# Substitutions in a nanobody designed against a ClpS domain protein

The target is the adaptor protein ClpS core domain-containing protein from Emiliania huxleyi.

Target sequence: MADAMPPRARAPTMDATSSARGELCSVLLMDDGFNMREYVARVLMMVCELSESEADRLMMQAHWEYSSVVGTWERPVAQHICDGLKQAGLHAAIQPESAIQTDSDEPS

Starting nanobody, numbered sequentially along the chain: QVQLVETGGGLVQAGGSLRLSCATSGFTFSRKLTGWYRQAPGKERELVASILGGGFILYADSVKGRFTISRDNAKNTISLEMNSLKPDDTAVYYCNISDLRSGRLSNWGQGTQVTVSS

All structures and binding effects described here are computed predictions, not measurements.

## 1. Ile57Asn and Gly103Val

The Ile57Asn/Gly103Val design is predicted to have lower affinity than the starting nanobody, which remains the template. Binder Ile57 in CDR2 only grazes the target, whereas Gly103 in CDR3 shares a backbone hydrogen bond with target Glu74. The design has no reliable pose, so the cause is unresolved.

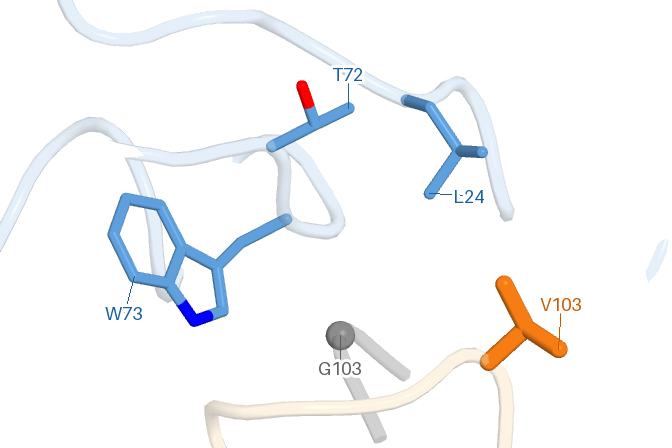
Gly103Val overlaid on the template pose near target Leu24, Thr72 and Trp73, with the old residue gray, the new orange and the target blue. Here and below, any dashes link polar atoms that lie close in one sampled model; the description keeps to bonds found in a majority of the models.

## 2. Gly54Ser and Ile57His

Here Gly54Ser with Ile57His raises predicted binding, and both enter the template. Binder Ser54 loses glycine's backbone hydrogen bond to target Glu49, and His57 makes no lasting contact. The gain may come from a shifted pose, in which binder Leu47 replaces Leu33 against target Val77 and binder Asp61 hydrogen-bonds to target Gln87.

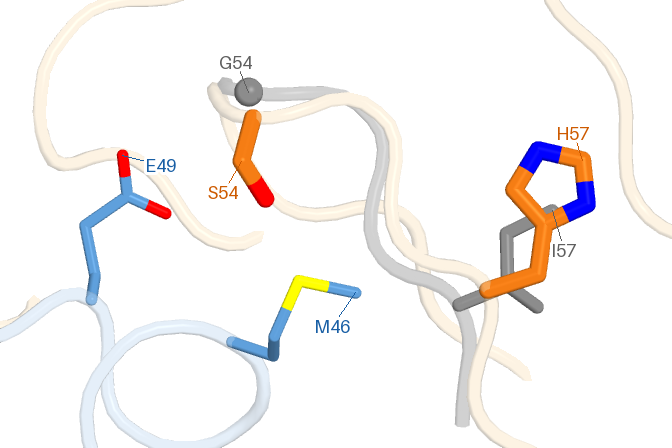
Gly54Ser and Ile57His near target Met46 and Glu49, with the old binder overlaid on the new pose.

## 3. Arg31Ile and Phe56Ile

Under Arg31Ile and Phe56Ile, modelled affinity goes down sharply. In the template, Arg31 in CDR1 hydrogen-bonds to the backbone of target Glu49, and binder Phe56 rests on target Met46 and Val47. Isoleucine offers neither a polar side chain nor a broad ring, but no dependable pose shows which loss matters.

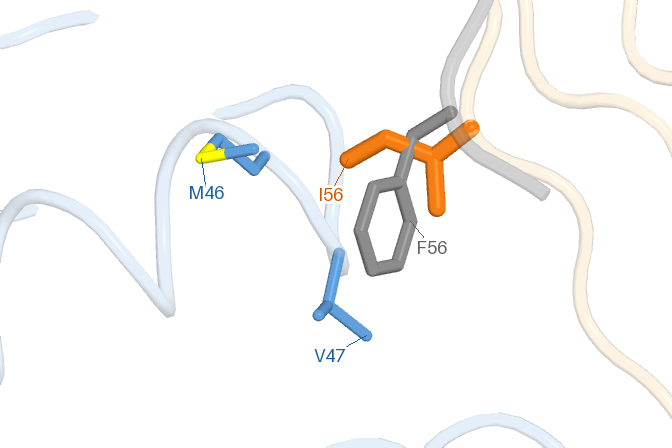
Phe56Ile beside target Met46 and Val47.

## 4. Leu58Val and Leu100Thr

The main finding for Leu58Val with Leu100Thr is a much weaker predicted interaction. Template Leu58 lies against target His80 and Gly84, and template Leu100 against target Trp73. Shorter, beta-branched side chains may cover these surfaces poorly, although the design cannot be placed with confidence.

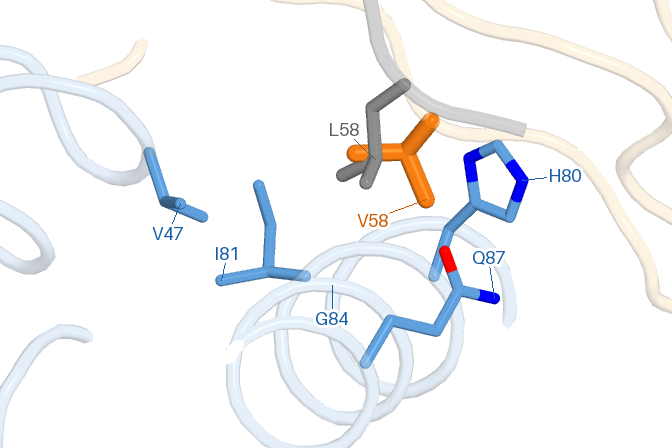
Leu58Val near target His80, Ile81 and Gly84.

## 5. Leu52Tyr and Leu105Asn

The computed binding outlook for Leu52Tyr with Leu105Asn is negative. Binder Tyr52 keeps leucine's contact with target Val47 and adds target His80 as the pose moves. Binder Asn105 gives up packing against target Glu74 and Val77 and a backbone hydrogen bond to the former, suggesting that a small polar residue suits this site poorly.

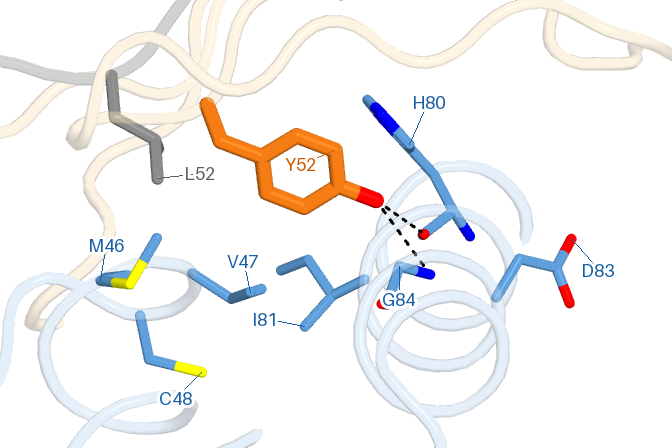
Leu52Tyr near target Val47 and His80.

## 6. Gly53Leu and Gly103Val

The Gly53Leu/Gly103Val design is predicted to lose much of its affinity. Template Gly53 and Gly103 hydrogen-bond through their backbones to target Glu49 and Glu74, respectively. Added side chains may crowd these close approaches, but there is no trustworthy pose to check.

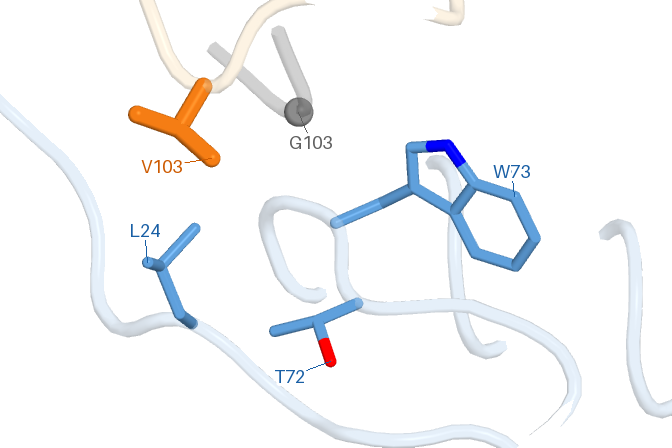
Gly103Val overlaid on the template pose near target Leu24, Thr72 and Trp73.

## 7. Arg31His and Gly103Ile

Here Arg31His with Gly103Ile greatly lowers expected binding. Both replaced residues hydrogen-bond to the target backbone, at Glu49 and Glu74 respectively. Histidine has less reach than arginine and isoleucine adds bulk to CDR3, though the pose is too uncertain to implicate either.

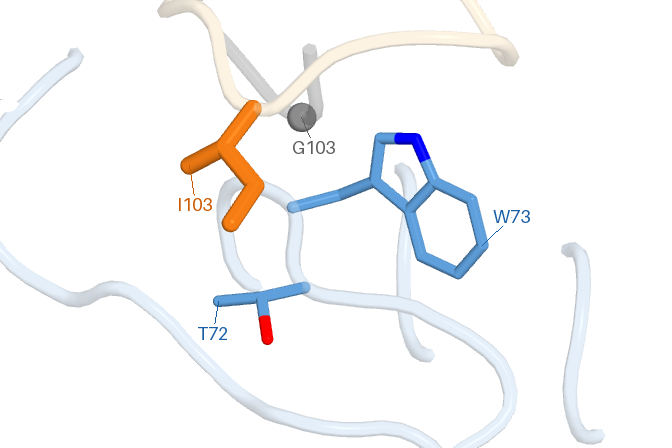
Gly103Ile beside target Thr72 and Trp73.

## 8. Leu52Pro and Gly103Thr

Under Leu52Pro and Gly103Thr, predicted affinity goes down. Binder Pro52 loses leucine's contact with target Val47, while binder Thr103 trades the backbone bond to target Glu74 for packing against target Thr72 and Trp73. The altered pose brings new hydrogen bonds from binder Asp99 and Trp108, which apparently do not compensate.

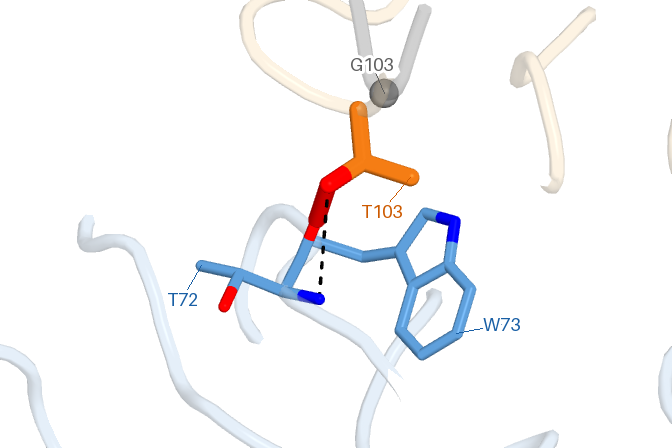
Gly103Thr beside target Thr72 and Trp73.

## 9. Ser50His and Leu58Thr

The key point about Ser50His with Leu58Thr is that it weakens the modelled interaction. Binder His50 still touches target His80 but lacks serine's hydrogen bond. Binder Thr58 bonds to that histidine but loses leucine's contact with target Gly84. The pose also changes, releasing binder Leu47 and Asp61 from their framework contacts, which may add to the loss.

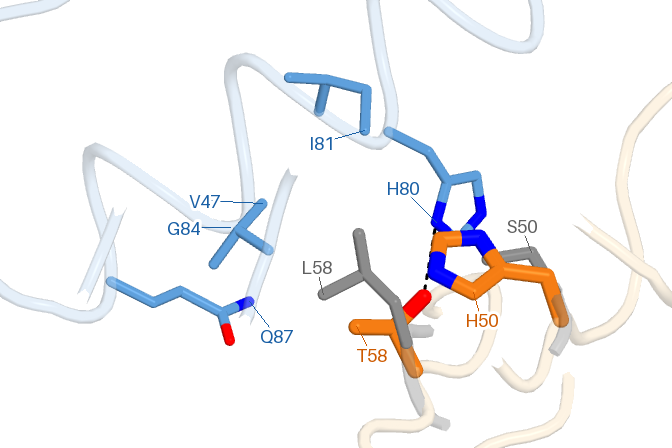
Leu58Thr and Ser50His near target His80 and Gly84.

## 10. Phe56Val and Leu58Tyr

For Phe56Val with Leu58Tyr, the predicted binding outlook is unfavorable. Binder Val56 no longer covers target Met46 and Val47, while binder Tyr58 lies along target Gln79, His80 and Asp83 in a shifted pose. The uncovered hydrophobic patch may outweigh tyrosine's new contacts.

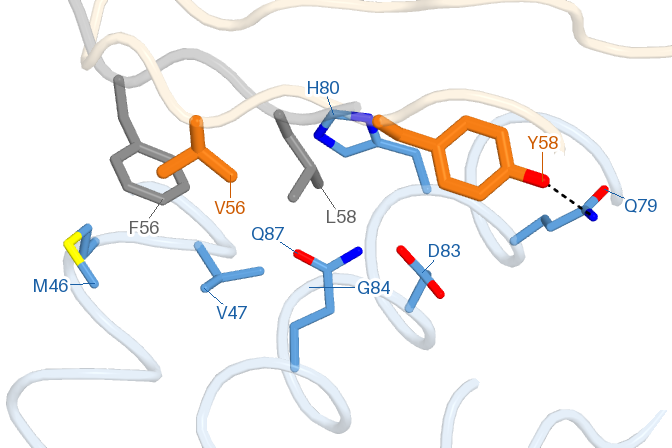
Leu58Tyr and Phe56Val near target Met46, Val47, Gln79, His80 and Asp83.

## 11. Leu58Val and Gly103Arg

The Leu58Val/Gly103Arg design is computed to be affinity-lowering. Binder Arg103 retains the backbone bond to target Glu74 and adds a salt bridge to target Glu97, while binder Val58 keeps only its packing against target His80. The rearranged pose costs binder Leu47, Phe56 and Asp61 earlier contacts, possibly offsetting the charge pair.

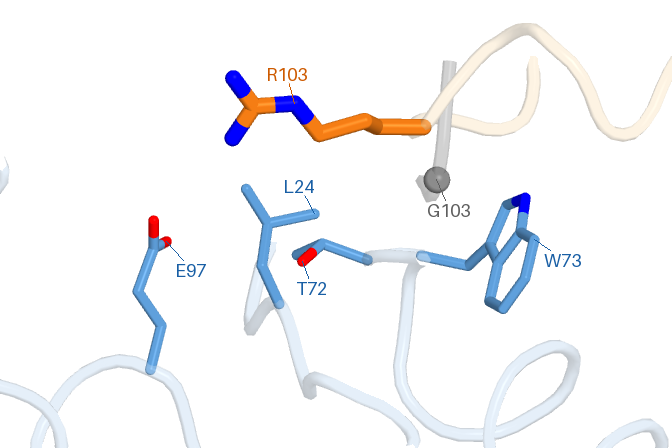
Gly103Arg near target Thr72 and Glu97.

## 12. Leu100Phe and Gly103Glu

Here Leu100Phe with Gly103Glu lowers predicted binding steeply. Template Leu100 and Gly103 hydrogen-bond through their backbones to the target strand at Trp73 and Glu74. Larger residues may disturb this fit, but no reliable pose emerges.

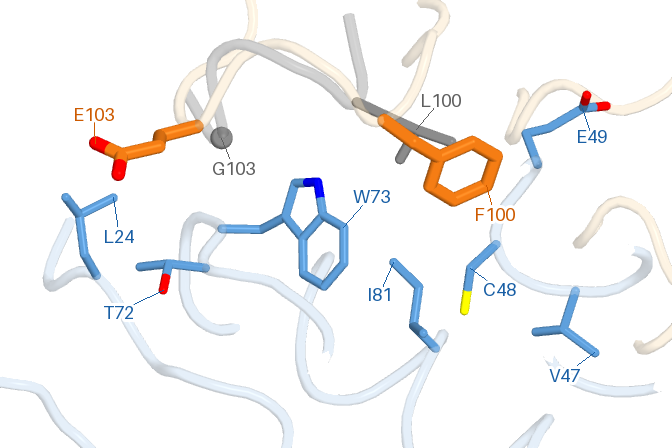
Leu100Phe and Gly103Glu near target Glu49, Thr72 and Trp73.

## 13. Ser54Ala and Arg104Gln

Under Ser54Ala and Arg104Gln, expected affinity falls far below the template's. Binder Ser54 only brushes the target, whereas Arg104 lies across target Arg21, Leu24 and Glu74 and bonds to the backbone of target Gly22. Glutamine may be too small to span this surface, although the design's placement is uncertain.

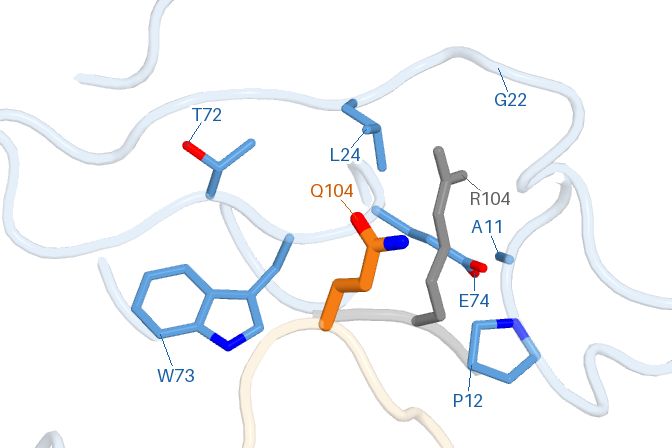
Arg104Gln near target Gly22, Leu24 and Glu74.

## 14. Ser50Asn and Leu52Trp

The main result for Ser50Asn with Leu52Trp is a greatly weakened computed interaction. Template Ser50 hydrogen-bonds to target His80, and template Leu52 meets target Val47. Both replacements are larger and could crowd CDR2 against the target helices; no dependable pose confirms this.

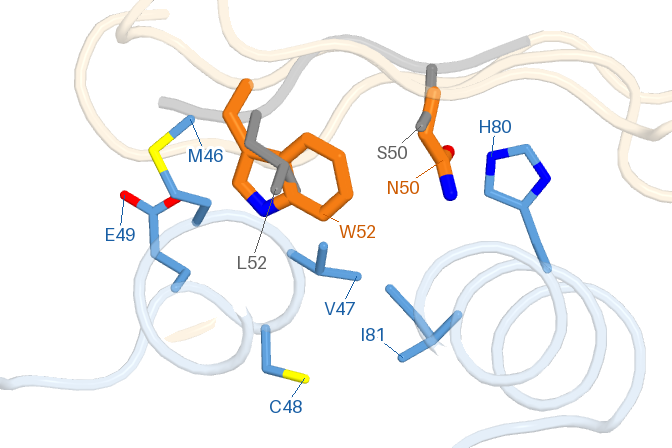
Leu52Trp and Ser50Asn overlaid on the template pose near target Val47 and His80.

## 15. Leu58Tyr and Arg104Ile

The modelled binding outlook for Leu58Tyr with Arg104Ile is strongly negative. Tyrosine adds bulk beside target His80, and isoleucine lacks arginine's reach across target Arg21, Leu24 and Glu74. Either could contribute, and the design yields no convincing pose.

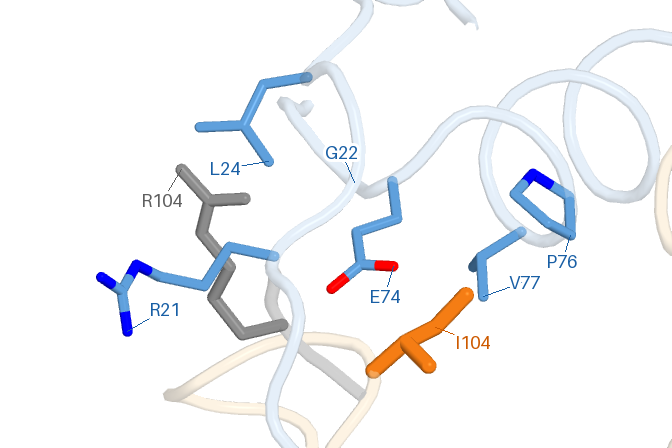
Arg104Ile overlaid on the template pose near target Arg21, Leu24 and Glu74.

## 16. Leu58Gln and Arg104Tyr

The Leu58Gln/Arg104Tyr design is predicted to be affinity-enhancing and becomes the template. Binder Gln58 stays against target His80 and hydrogen-bonds to its backbone, which leucine's side chain cannot do. Binder Tyr104 loses the bond to target Gly22 but still covers target Arg21, Leu24 and Glu74, suggesting that reach matters more than charge here. Binder Ser54 also gains a backbone bond to target Glu49. Neither substitution can be credited alone.

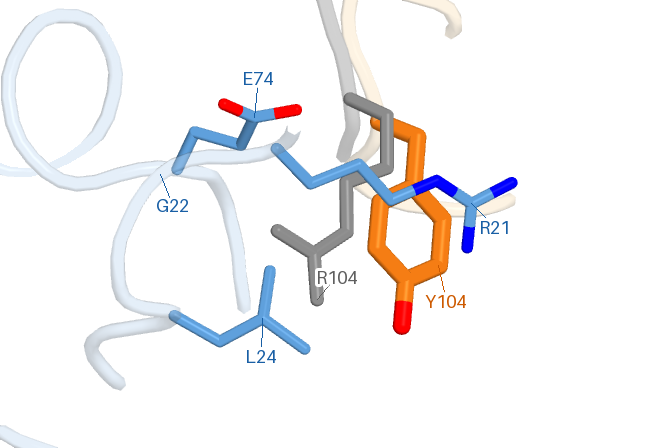
Arg104Tyr near target Arg21, Gly22, Leu24 and Glu74.

## 17. Arg31Gly and Ser98Leu

Here Arg31Gly with Ser98Leu raises computed binding, and both are carried forward. Binder Gly31 surrenders arginine's hydrogen bond to target Glu49 and salt bridge to target Glu54. In CDR3, Leu98 settles against target Trp73 and Val77, which serine scarcely reaches. This hydrophobic packing plausibly outweighs the polar losses, though the substitutions are not tested separately.

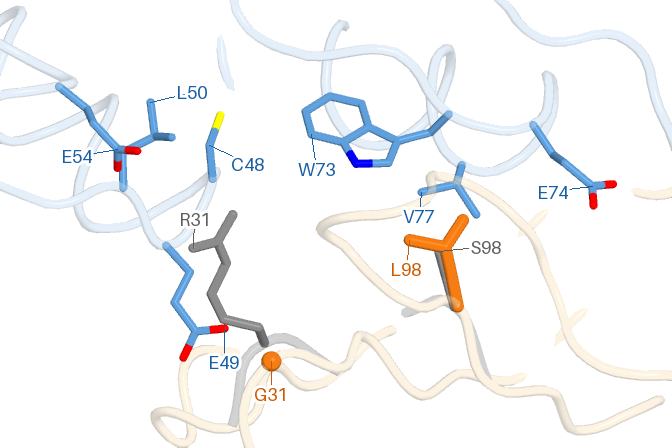
Arg31Gly and Ser98Leu near target Glu49, Glu54, Trp73 and Val77.

## 18. Tyr104Ile and Leu105Thr

Under Tyr104Ile and Leu105Thr, predicted affinity drops sharply. Neither new residue holds a stable contact, so their predecessors' packing against target Arg21, Leu24 and Glu74 disappears, along with a backbone hydrogen bond. The pose shifts and binder Tyr37 leaves target Pro76 and Val77, suggesting that this CDR3 segment helps position the framework.

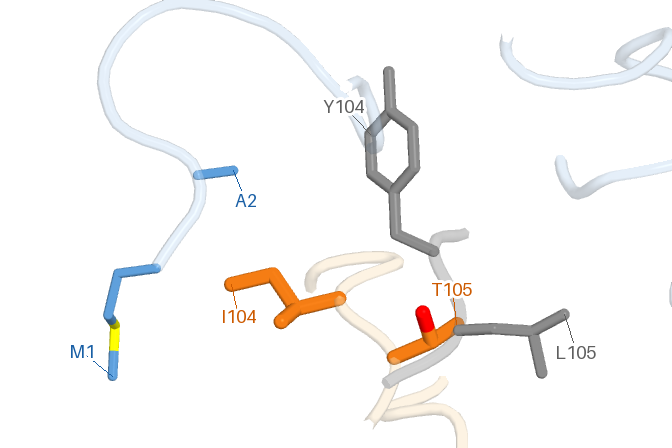
Tyr104Ile and Leu105Thr with target Met1 and Ala2, the old binder overlaid on the new pose.

## Final design and target preferences

Design 17 is the best overall, with far better predicted binding than the start and a confidently modelled interface. It carries Arg31Gly, Gly54Ser, Ile57His, Leu58Gln, Ser98Leu and Arg104Tyr.

Final sequence: QVQLVETGGGLVQAGGSLRLSCATSGFTFSGKLTGWYRQAPGKERELVASILGSGFHQYADSVKGRFTISRDNAKNTISLEMNSLKPDDTAVYYCNILDLRSGYLSNWGQGTQVTVSS

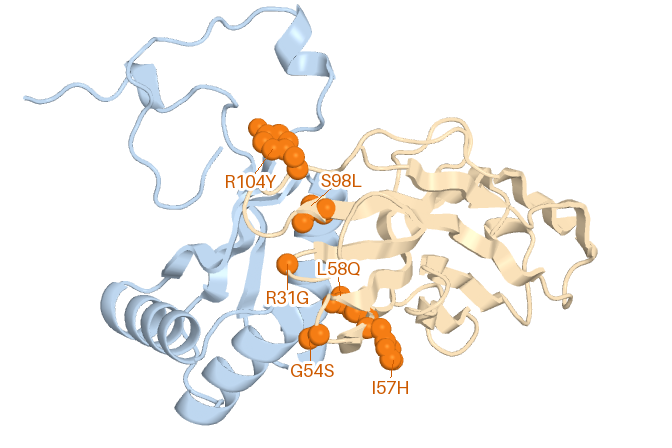
The final complex, with the target pale blue, the binder pale orange and the side chains that differ from the start as orange spheres.

Because substitutions come in pairs, preferences at single positions are inferences. The predictions favor a CDR3 whose backbone bonds to target Trp73 and Glu74, with glycine at binder position 103 and leucines at 98, 100 and 105. At binder position 104 they favor a long or aromatic side chain spanning target Arg21, Leu24 and Glu74.

On the helices, they favor a small hydrogen-bonding serine at binder position 50 and a glutamine at 58, both engaging target His80. Binder Leu52 is retained, and binder Phe56 supplies a ring over target Met46 and Val47. Framework Tyr37 and Leu47 pack around target Val77, while framework Asp61 and Lys64 bond to target Gln87.

The predictions argue against replacing binder Gly103, enlarging Ser50, shrinking Phe56, making Leu105 polar, or placing beta-branched residues at 58 or 104. A new local contact is generally not favored when it comes with a pose that gives up the framework contacts.